The target was a DUF2795 domain-containing protein from Micromonospora, possibly a single domain of it. The site combined an extended strand, whose backbone was available for pairing, with a neighbouring, largely nonpolar helical surface.

Target sequence: MATLVRQATPTSAHPPPTRAEKTLMTVTRTELAVHVEAAFTTGPATRDRILAHAAGSHARPEIIAVLQALPDKPYPTIRNLWYELGHVPIGS

Starting nanobody: EVQLAESGGGLVEPGGSLRLSCAASGRITSNNPLGWGRQAPGKQRELVATIFSGGFTLYVDSVKGRFTISRDNAKNTVYLQMNSLKPEDTAVYYCNAYTLLGGGSLLESWGQGTQVTVSS

A model of the two together, with the target as the first chain:
Amino acid sequence: MATLVRQATPTSAHPPPTRAEKTLMTVTRTELAVHVEAAFTTGPATRDRILAHAAGSHARPEIIAVLQALPDKPYPTIRNLWYELGHVPIGS
Amino acid sequence: EVQLAESGGGLVEPGGSLRLSCAASGRITSNNPLGWGRQAPGKQRELVATIFSGGFTLYVDSVKGRFTISRDNAKNTVYLQMNSLKPEDTAVYYCNAYTLLGGGSLLESWGQGTQVTVSS
Repeated sequence: MATLVRQATPTSAHPPPTRAEKTLMTVTRTELAVHVEAAFTTGPATRDRILAHAAGSHARPEIIAVLQALPDKPYPTIRNLWYELGHVPIGS
Repeated sequence: EVQLAESGGGLVEPGGSLRLSCAASGRITSNNPLGWGRQAPGKQRELVATIFSGGFTLYVDSVKGRFTISRDNAKNTVYLQMNSLKPEDTAVYYCNAYTLLGGGSLLESWGQGTQVTVSS
């Protein structure tokens, strides 16, 4: 499912820059839901259970990073998760 | 600003081992995920492994069981232990870091790379 795909790094005619290359990445609640909804099929889920489900579905590192930033507490339903992630766009 | 400095690359025979290191500095803490990507000649750069502040790890399928990522939070240093190396692992290996910007946005930063060549 989750494929680790990275865009090609541009090449220049002179030596690569000495500074770190930076790329803006985004995640959406739609993407998060694909990876975490199964964690709630048996009831409330902890942050660790949510993370385990996302990893098992091959979530990209950006998805895992967002989930690991959640408060370490039980989430009774997936809607409780969206409350914590209200600033994350819904997406497509 | 984040700086990432890779080291430990080199030439190794198939079946051999190498350990890569990456010192992370600047606006980075133990809470930032750190990782490795690689780019072989003529190919797109691919993610290889990522380690998160709680010790959680991700690997690309082609390296599972052979590569181990670890971190030393006191030194803000991430390591990649590469065992059972194959010619297909030949690439420039880049360290990376993720900074959460909020609202589902992250900044992904990459270092300058260290060459790993697996050849007889």

Residues are numbered sequentially along each chain, not by an antibody scheme. All structures and outcomes here were computed, and none was checked by experiment.

At the start, the nanobody's G104, L106 and E108 in CDR3 and framework W110 formed backbone hydrogen bonds with target V27, M25, T23 and E21, respectively. Binder T50, F52, F56, L58 and Y98 covered the helical surface around target P61 and I64, while binder E1 and R45 made salt bridges to target K22 and E21. Each variant was compared with its parent, the best design so far.

L107T sent computed binding sharply down. The binder's leucine had rested against target K22, and with threonine no reliable complex emerged. The shorter, more polar side chain may have covered the lysine's hydrocarbon stem poorly.

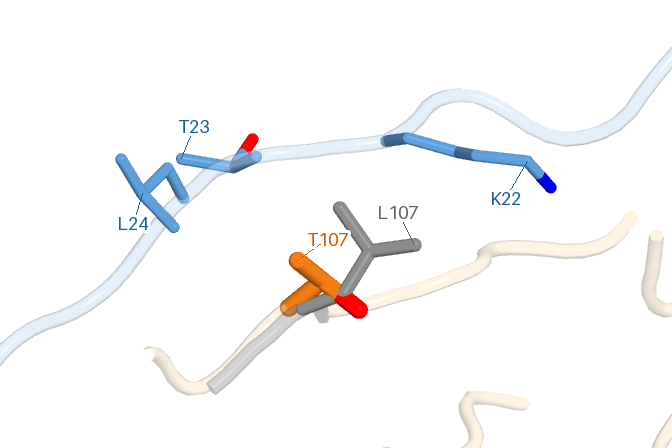
L107T overlaid on the parent's pose near target K22, T23 and L24, with the old side chain gray, the new one orange and target residues blue. Dashes in these pictures mark polar contacts in a single prediction; only those that persist from model to model count as bonds in the text.

L107Y also ranked far lower. Replacing the leucine beside target K22 with a large aromatic residue left the placement uncertain, suggesting that bulk alone was not what this position needed.

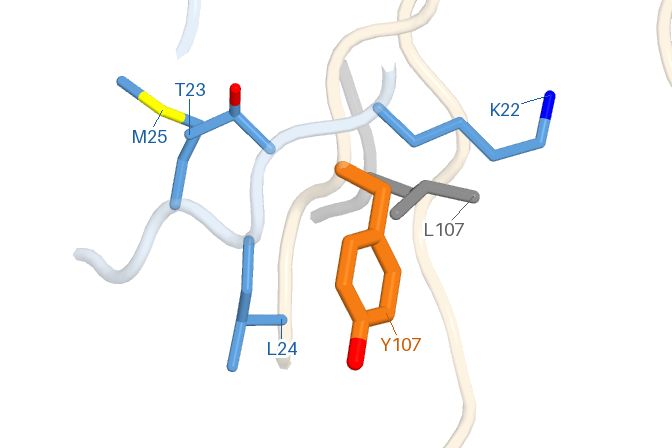
L107Y overlaid on the parent's pose, with target K22 through M25.

F52M+L107S was predicted to impair binding severely. It removed both the CDR2 ring lying across target P61, I64, A65 and Q68 and the leucine at target K22. No dependable pose resulted, and the two effects could not be separated.

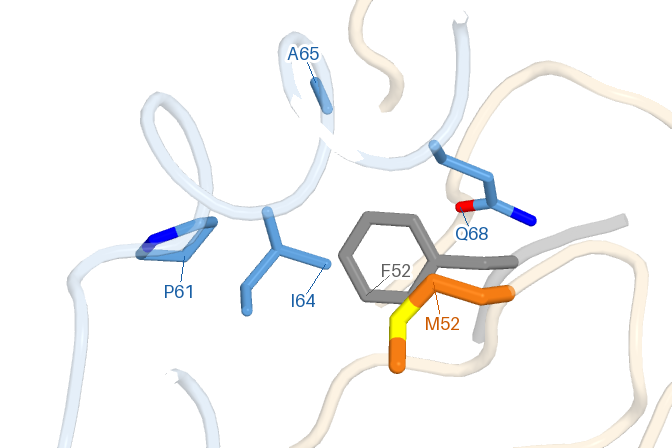
F52M with target P61, I64, A65 and Q68.

F56W left computed binding about level. The CDR2 phenylalanine had touched target A55 and I64. In a repositioned complex, tryptophan kept A55 and reached target D48, L51 and A52 but left I64, apparently an even trade. The starting design remained the parent.

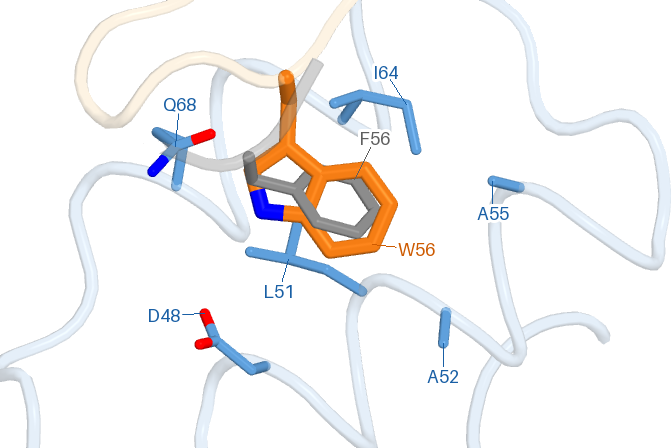
F56W among target D48, L51, A52, A55, I64 and Q68.

L106F+E108T was predicted to improve binding. Both CDR3 positions kept their backbone hydrogen bonds. Where leucine had leaned on target E62, phenylalanine also reached target V27, A65 and V66, nonpolar partners well suited to a ring. Binder E108 had lain against target M25 and near the like-charged E62; threonine gave up that M25 contact but hydrogen-bonded to E62.

The binder also settled differently, its S53 and S105 gaining hydrogen bonds to target Q68 and T26 while its L100 left target A65. Fuller packing and relief of repulsion were both plausible causes, but neither mutation was tried alone. The pair was carried forward as the new parent.

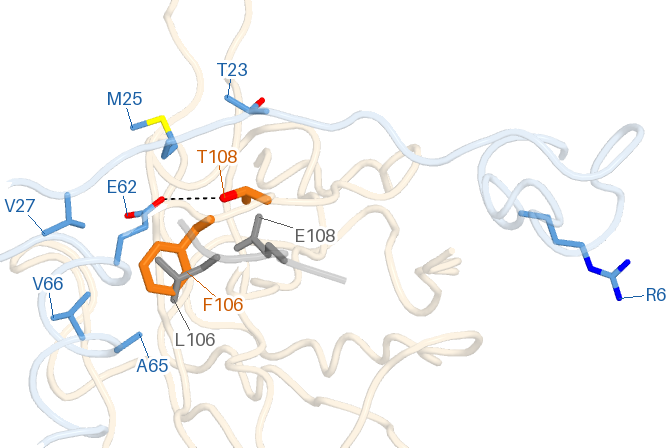
L106F+E108T with target T23, M25, V27, E62, A65 and V66.

With F56N+T108K, computed binding fell steeply and no trustworthy arrangement was found. Asparagine removed the ring at target A55 and I64, and lysine replaced the threonine bonded to target E62. Although lysine could in principle pair with that glutamate, the combination showed no such benefit.

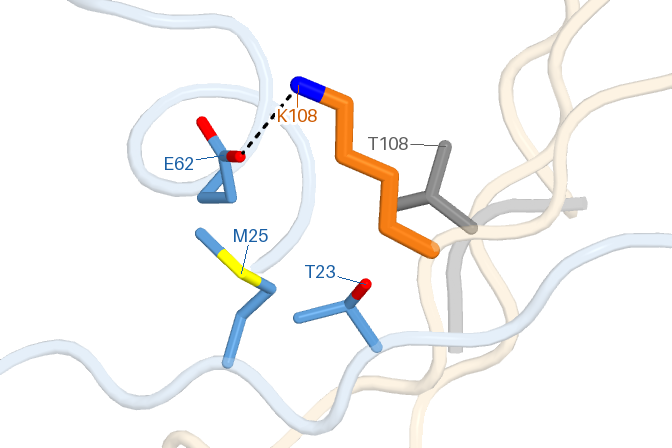
T108K beside target T23, M25 and E62.

F106P ranked far below the parent, without a well-defined pose. Phenylalanine had contacted target V27, E62, A65 and V66 while its backbone bonded to M25. Proline lacks both the aromatic ring and a backbone NH, so it probably harmed packing and strand pairing together.

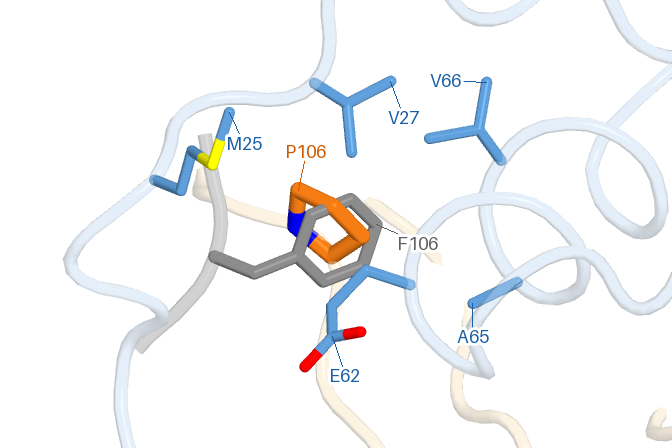
F106P with target M25, V27, E62, A65 and V66.

F52D brought a large drop in computed binding. The ring against target P61, I64, A65 and Q68 became a small carboxylate, and the complex could no longer be placed reliably. Burying a charge on this mostly nonpolar patch would likely be costly.

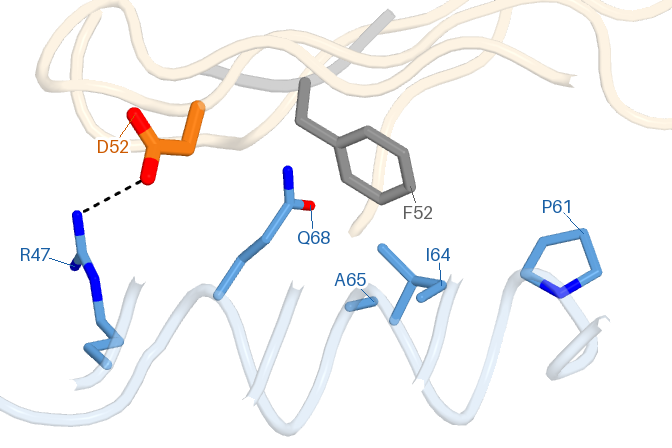
F52D near target R47, P61, I64, A65 and Q68.

T50K+G103K was predicted to weaken binding greatly. Binder T50 had sat against target P61, whereas lysine there found no consistent partner. G103 had only grazed the target, and its replacement reached target H87. As the binder moved, its Y98 and F106 gained contacts, but its L58, L107 and T108 lost theirs with target A55, K22 and E62, respectively. Either lysine could have driven the decline.

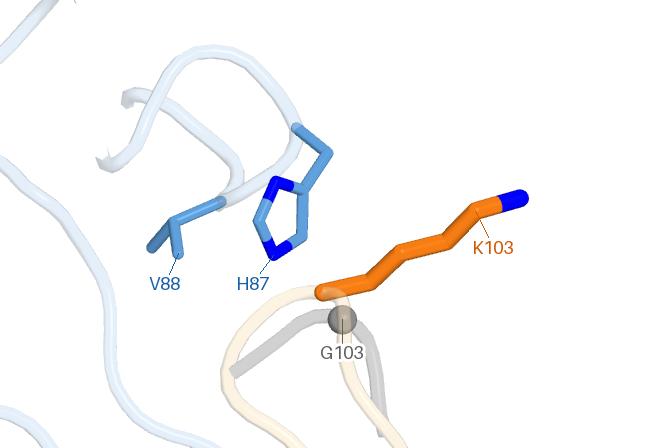
G103K beside target H87 and V88.

L101P ranked much lower and yielded no convincing complex. This CDR3 leucine had only brushed target L24, so lost contact explained little. Proline may instead have restricted the shape of the loop.

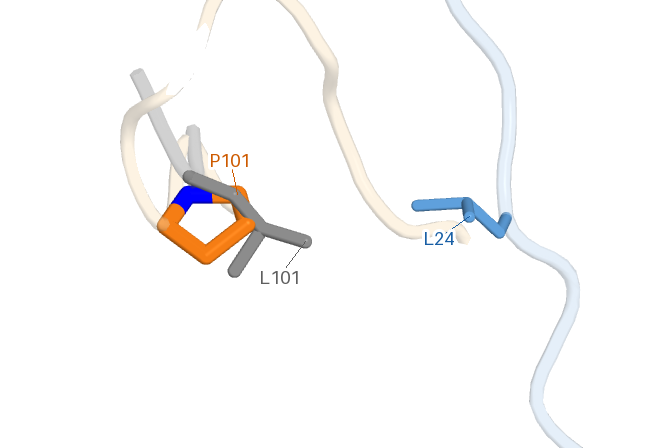
L101P overlaid on the parent's pose near target L24.

For Y98F+L107T, computed binding went far down. Phenylalanine preserved the tyrosine's contacts with target P61 and E62, but threonine lay against target T23 and L24 instead of K22. In the altered pose, binder L4 met target A20, while T108 lost its bond to target E62 and W110 its packing against target E21. The earlier L107T result made that mutation the likelier cause, though Y98F was not isolated.

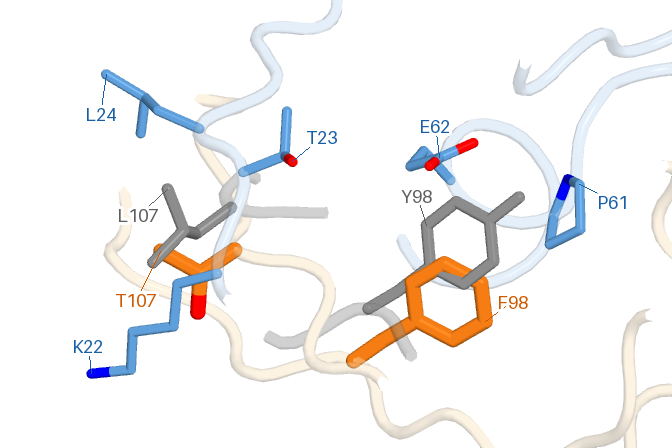
Y98F+L107T with target K22, T23, L24, P61 and E62.

L107W was predicted to impair binding heavily. Tryptophan retained leucine's contact with target K22 and added T23 and L24, and binder Q112 reached target R19. These contacts did not explain the loss, a reminder that touching more residues need not mean a better fit.

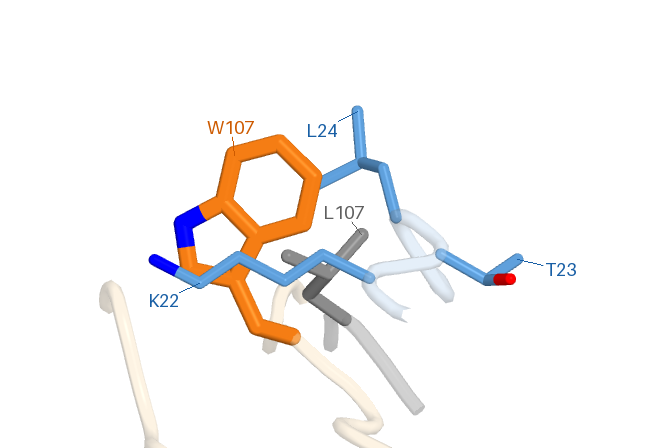
L107W against target K22, T23 and L24.

L107F likewise ranked far lower, with no secure placement. Phenylalanine is hydrophobic like the leucine it replaced at target K22, so the position seemed to depend on leucine's particular size and shape.

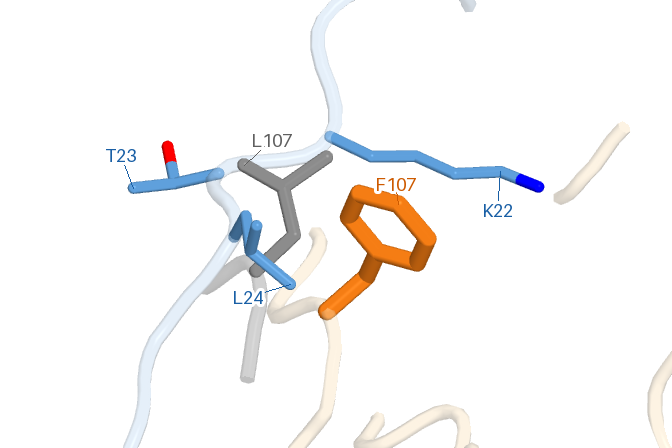
L107F near target K22, T23 and L24.

Computed binding dropped markedly with F52S+L107R, and the pose was unresolved. Serine stripped the ring from the patch around target P61 and I64, while arginine put a positive charge where leucine had met target K22. Either change could have been enough.

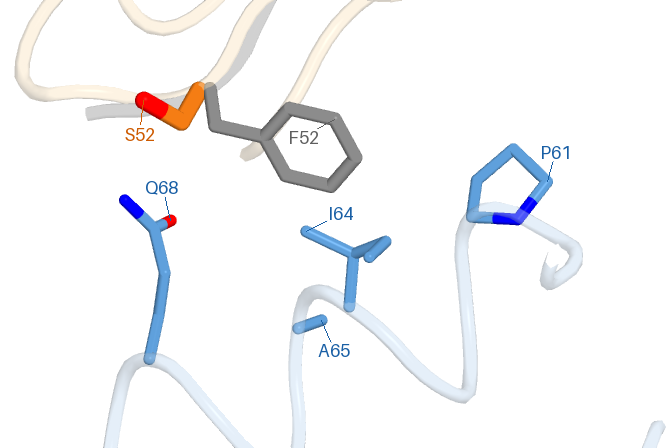
F52S overlaid on the parent's pose, with target P61, I64, A65 and Q68.

S53R raised computed binding. This CDR2 position already hydrogen-bonded to target Q68 through its backbone. Arginine kept that bond and also bonded to the backbone of Q68, which its long, hydrogen-donating side chain could reach. That gain presumably outweighed binder F52 losing touch with Q68. The variant became the parent.

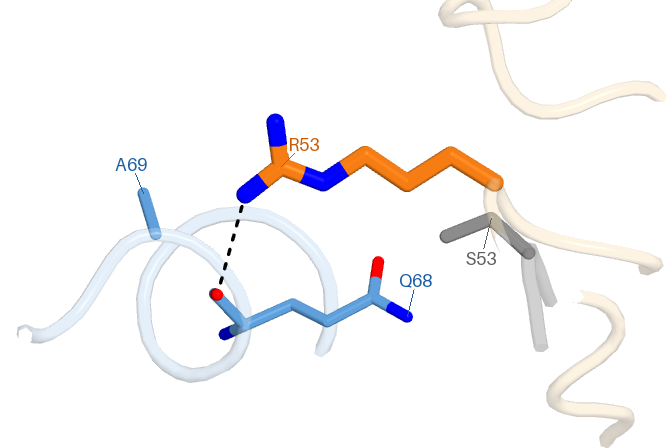
S53R with target Q68 and A69.

S105G ranked about the same as the parent and was not kept. The binder's serine had hydrogen-bonded to target T26, while glycine made only glancing contact with target M25 and T26. The bond therefore seemed to add little overall.

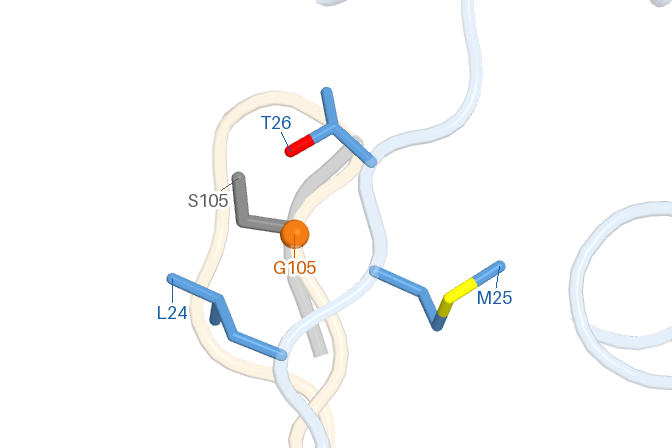
S105G beside target L24, M25 and T26.

S109T was predicted to improve binding and was carried forward. Both serine and threonine only skimmed target A20, E21 and K22, so contacts offered no explanation. Threonine's preference for extended strands may have steadied this end of CDR3.

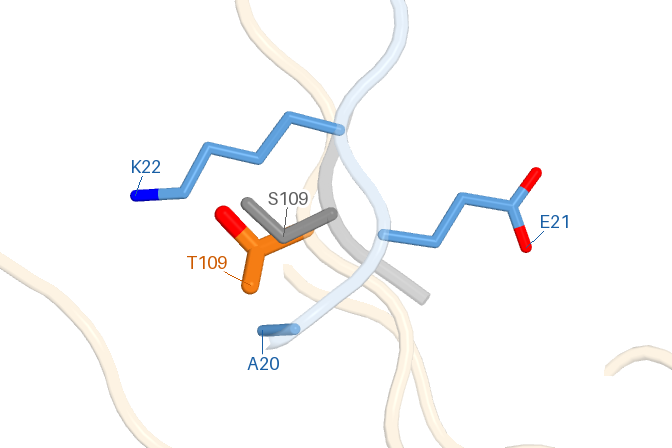
S109T near target A20, E21 and K22.

The best design overall carried S53R+L106F+E108T+S109T and ranked far higher than the start, with a confidently modelled interface.

Final nanobody: EVQLAESGGGLVEPGGSLRLSCAASGRITSNNPLGWGRQAPGKQRELVATIFRGGFTLYVDSVKGRFTISRDNAKNTVYLQMNSLKPEDTAVYYCNAYTLLGGGSFLTTWGQGTQVTVSS

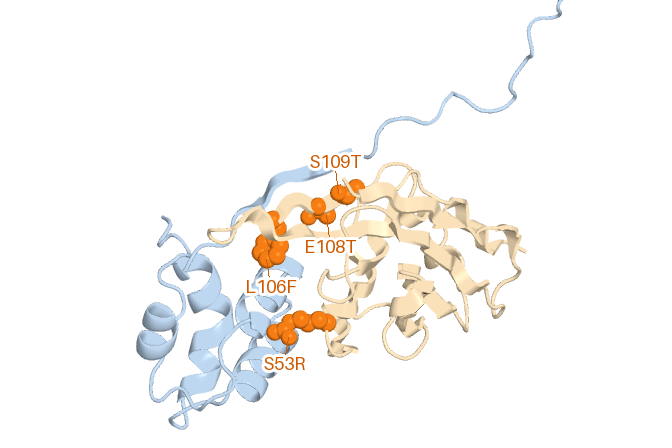
The final complex, with the target pale blue, the binder pale orange and side chains differing from the start shown as orange spheres.

For this target, the predictions favored a binder that paired with the strand and covered the adjoining helical surface. Binder positions 104, 106, 108 and 110 supplied the backbone bonds, supported by salt bridges from E1 and R45. Along that stretch, the preferred side chains were leucine at 107 against target K22, threonine at 109, and the combination of phenylalanine at 106 with threonine at 108. The bond from T108 to target E62 was absent from the final model, so shedding the negative charge may have mattered more than making that bond.

On the helical side, the models favored phenylalanine at binder 52 over target P61, I64 and A65, either phenylalanine or tryptophan at 56, and arginine at 53 reaching target Q68, even with the like-charged target R47 nearby. Binder T50, L58 and Y98 completed the cover over target P61. The predictions argued against every tested replacement of binder L107, aspartate at 52 and proline at 101 or 106, and against the combinations T50K+G103K and F56N+T108K.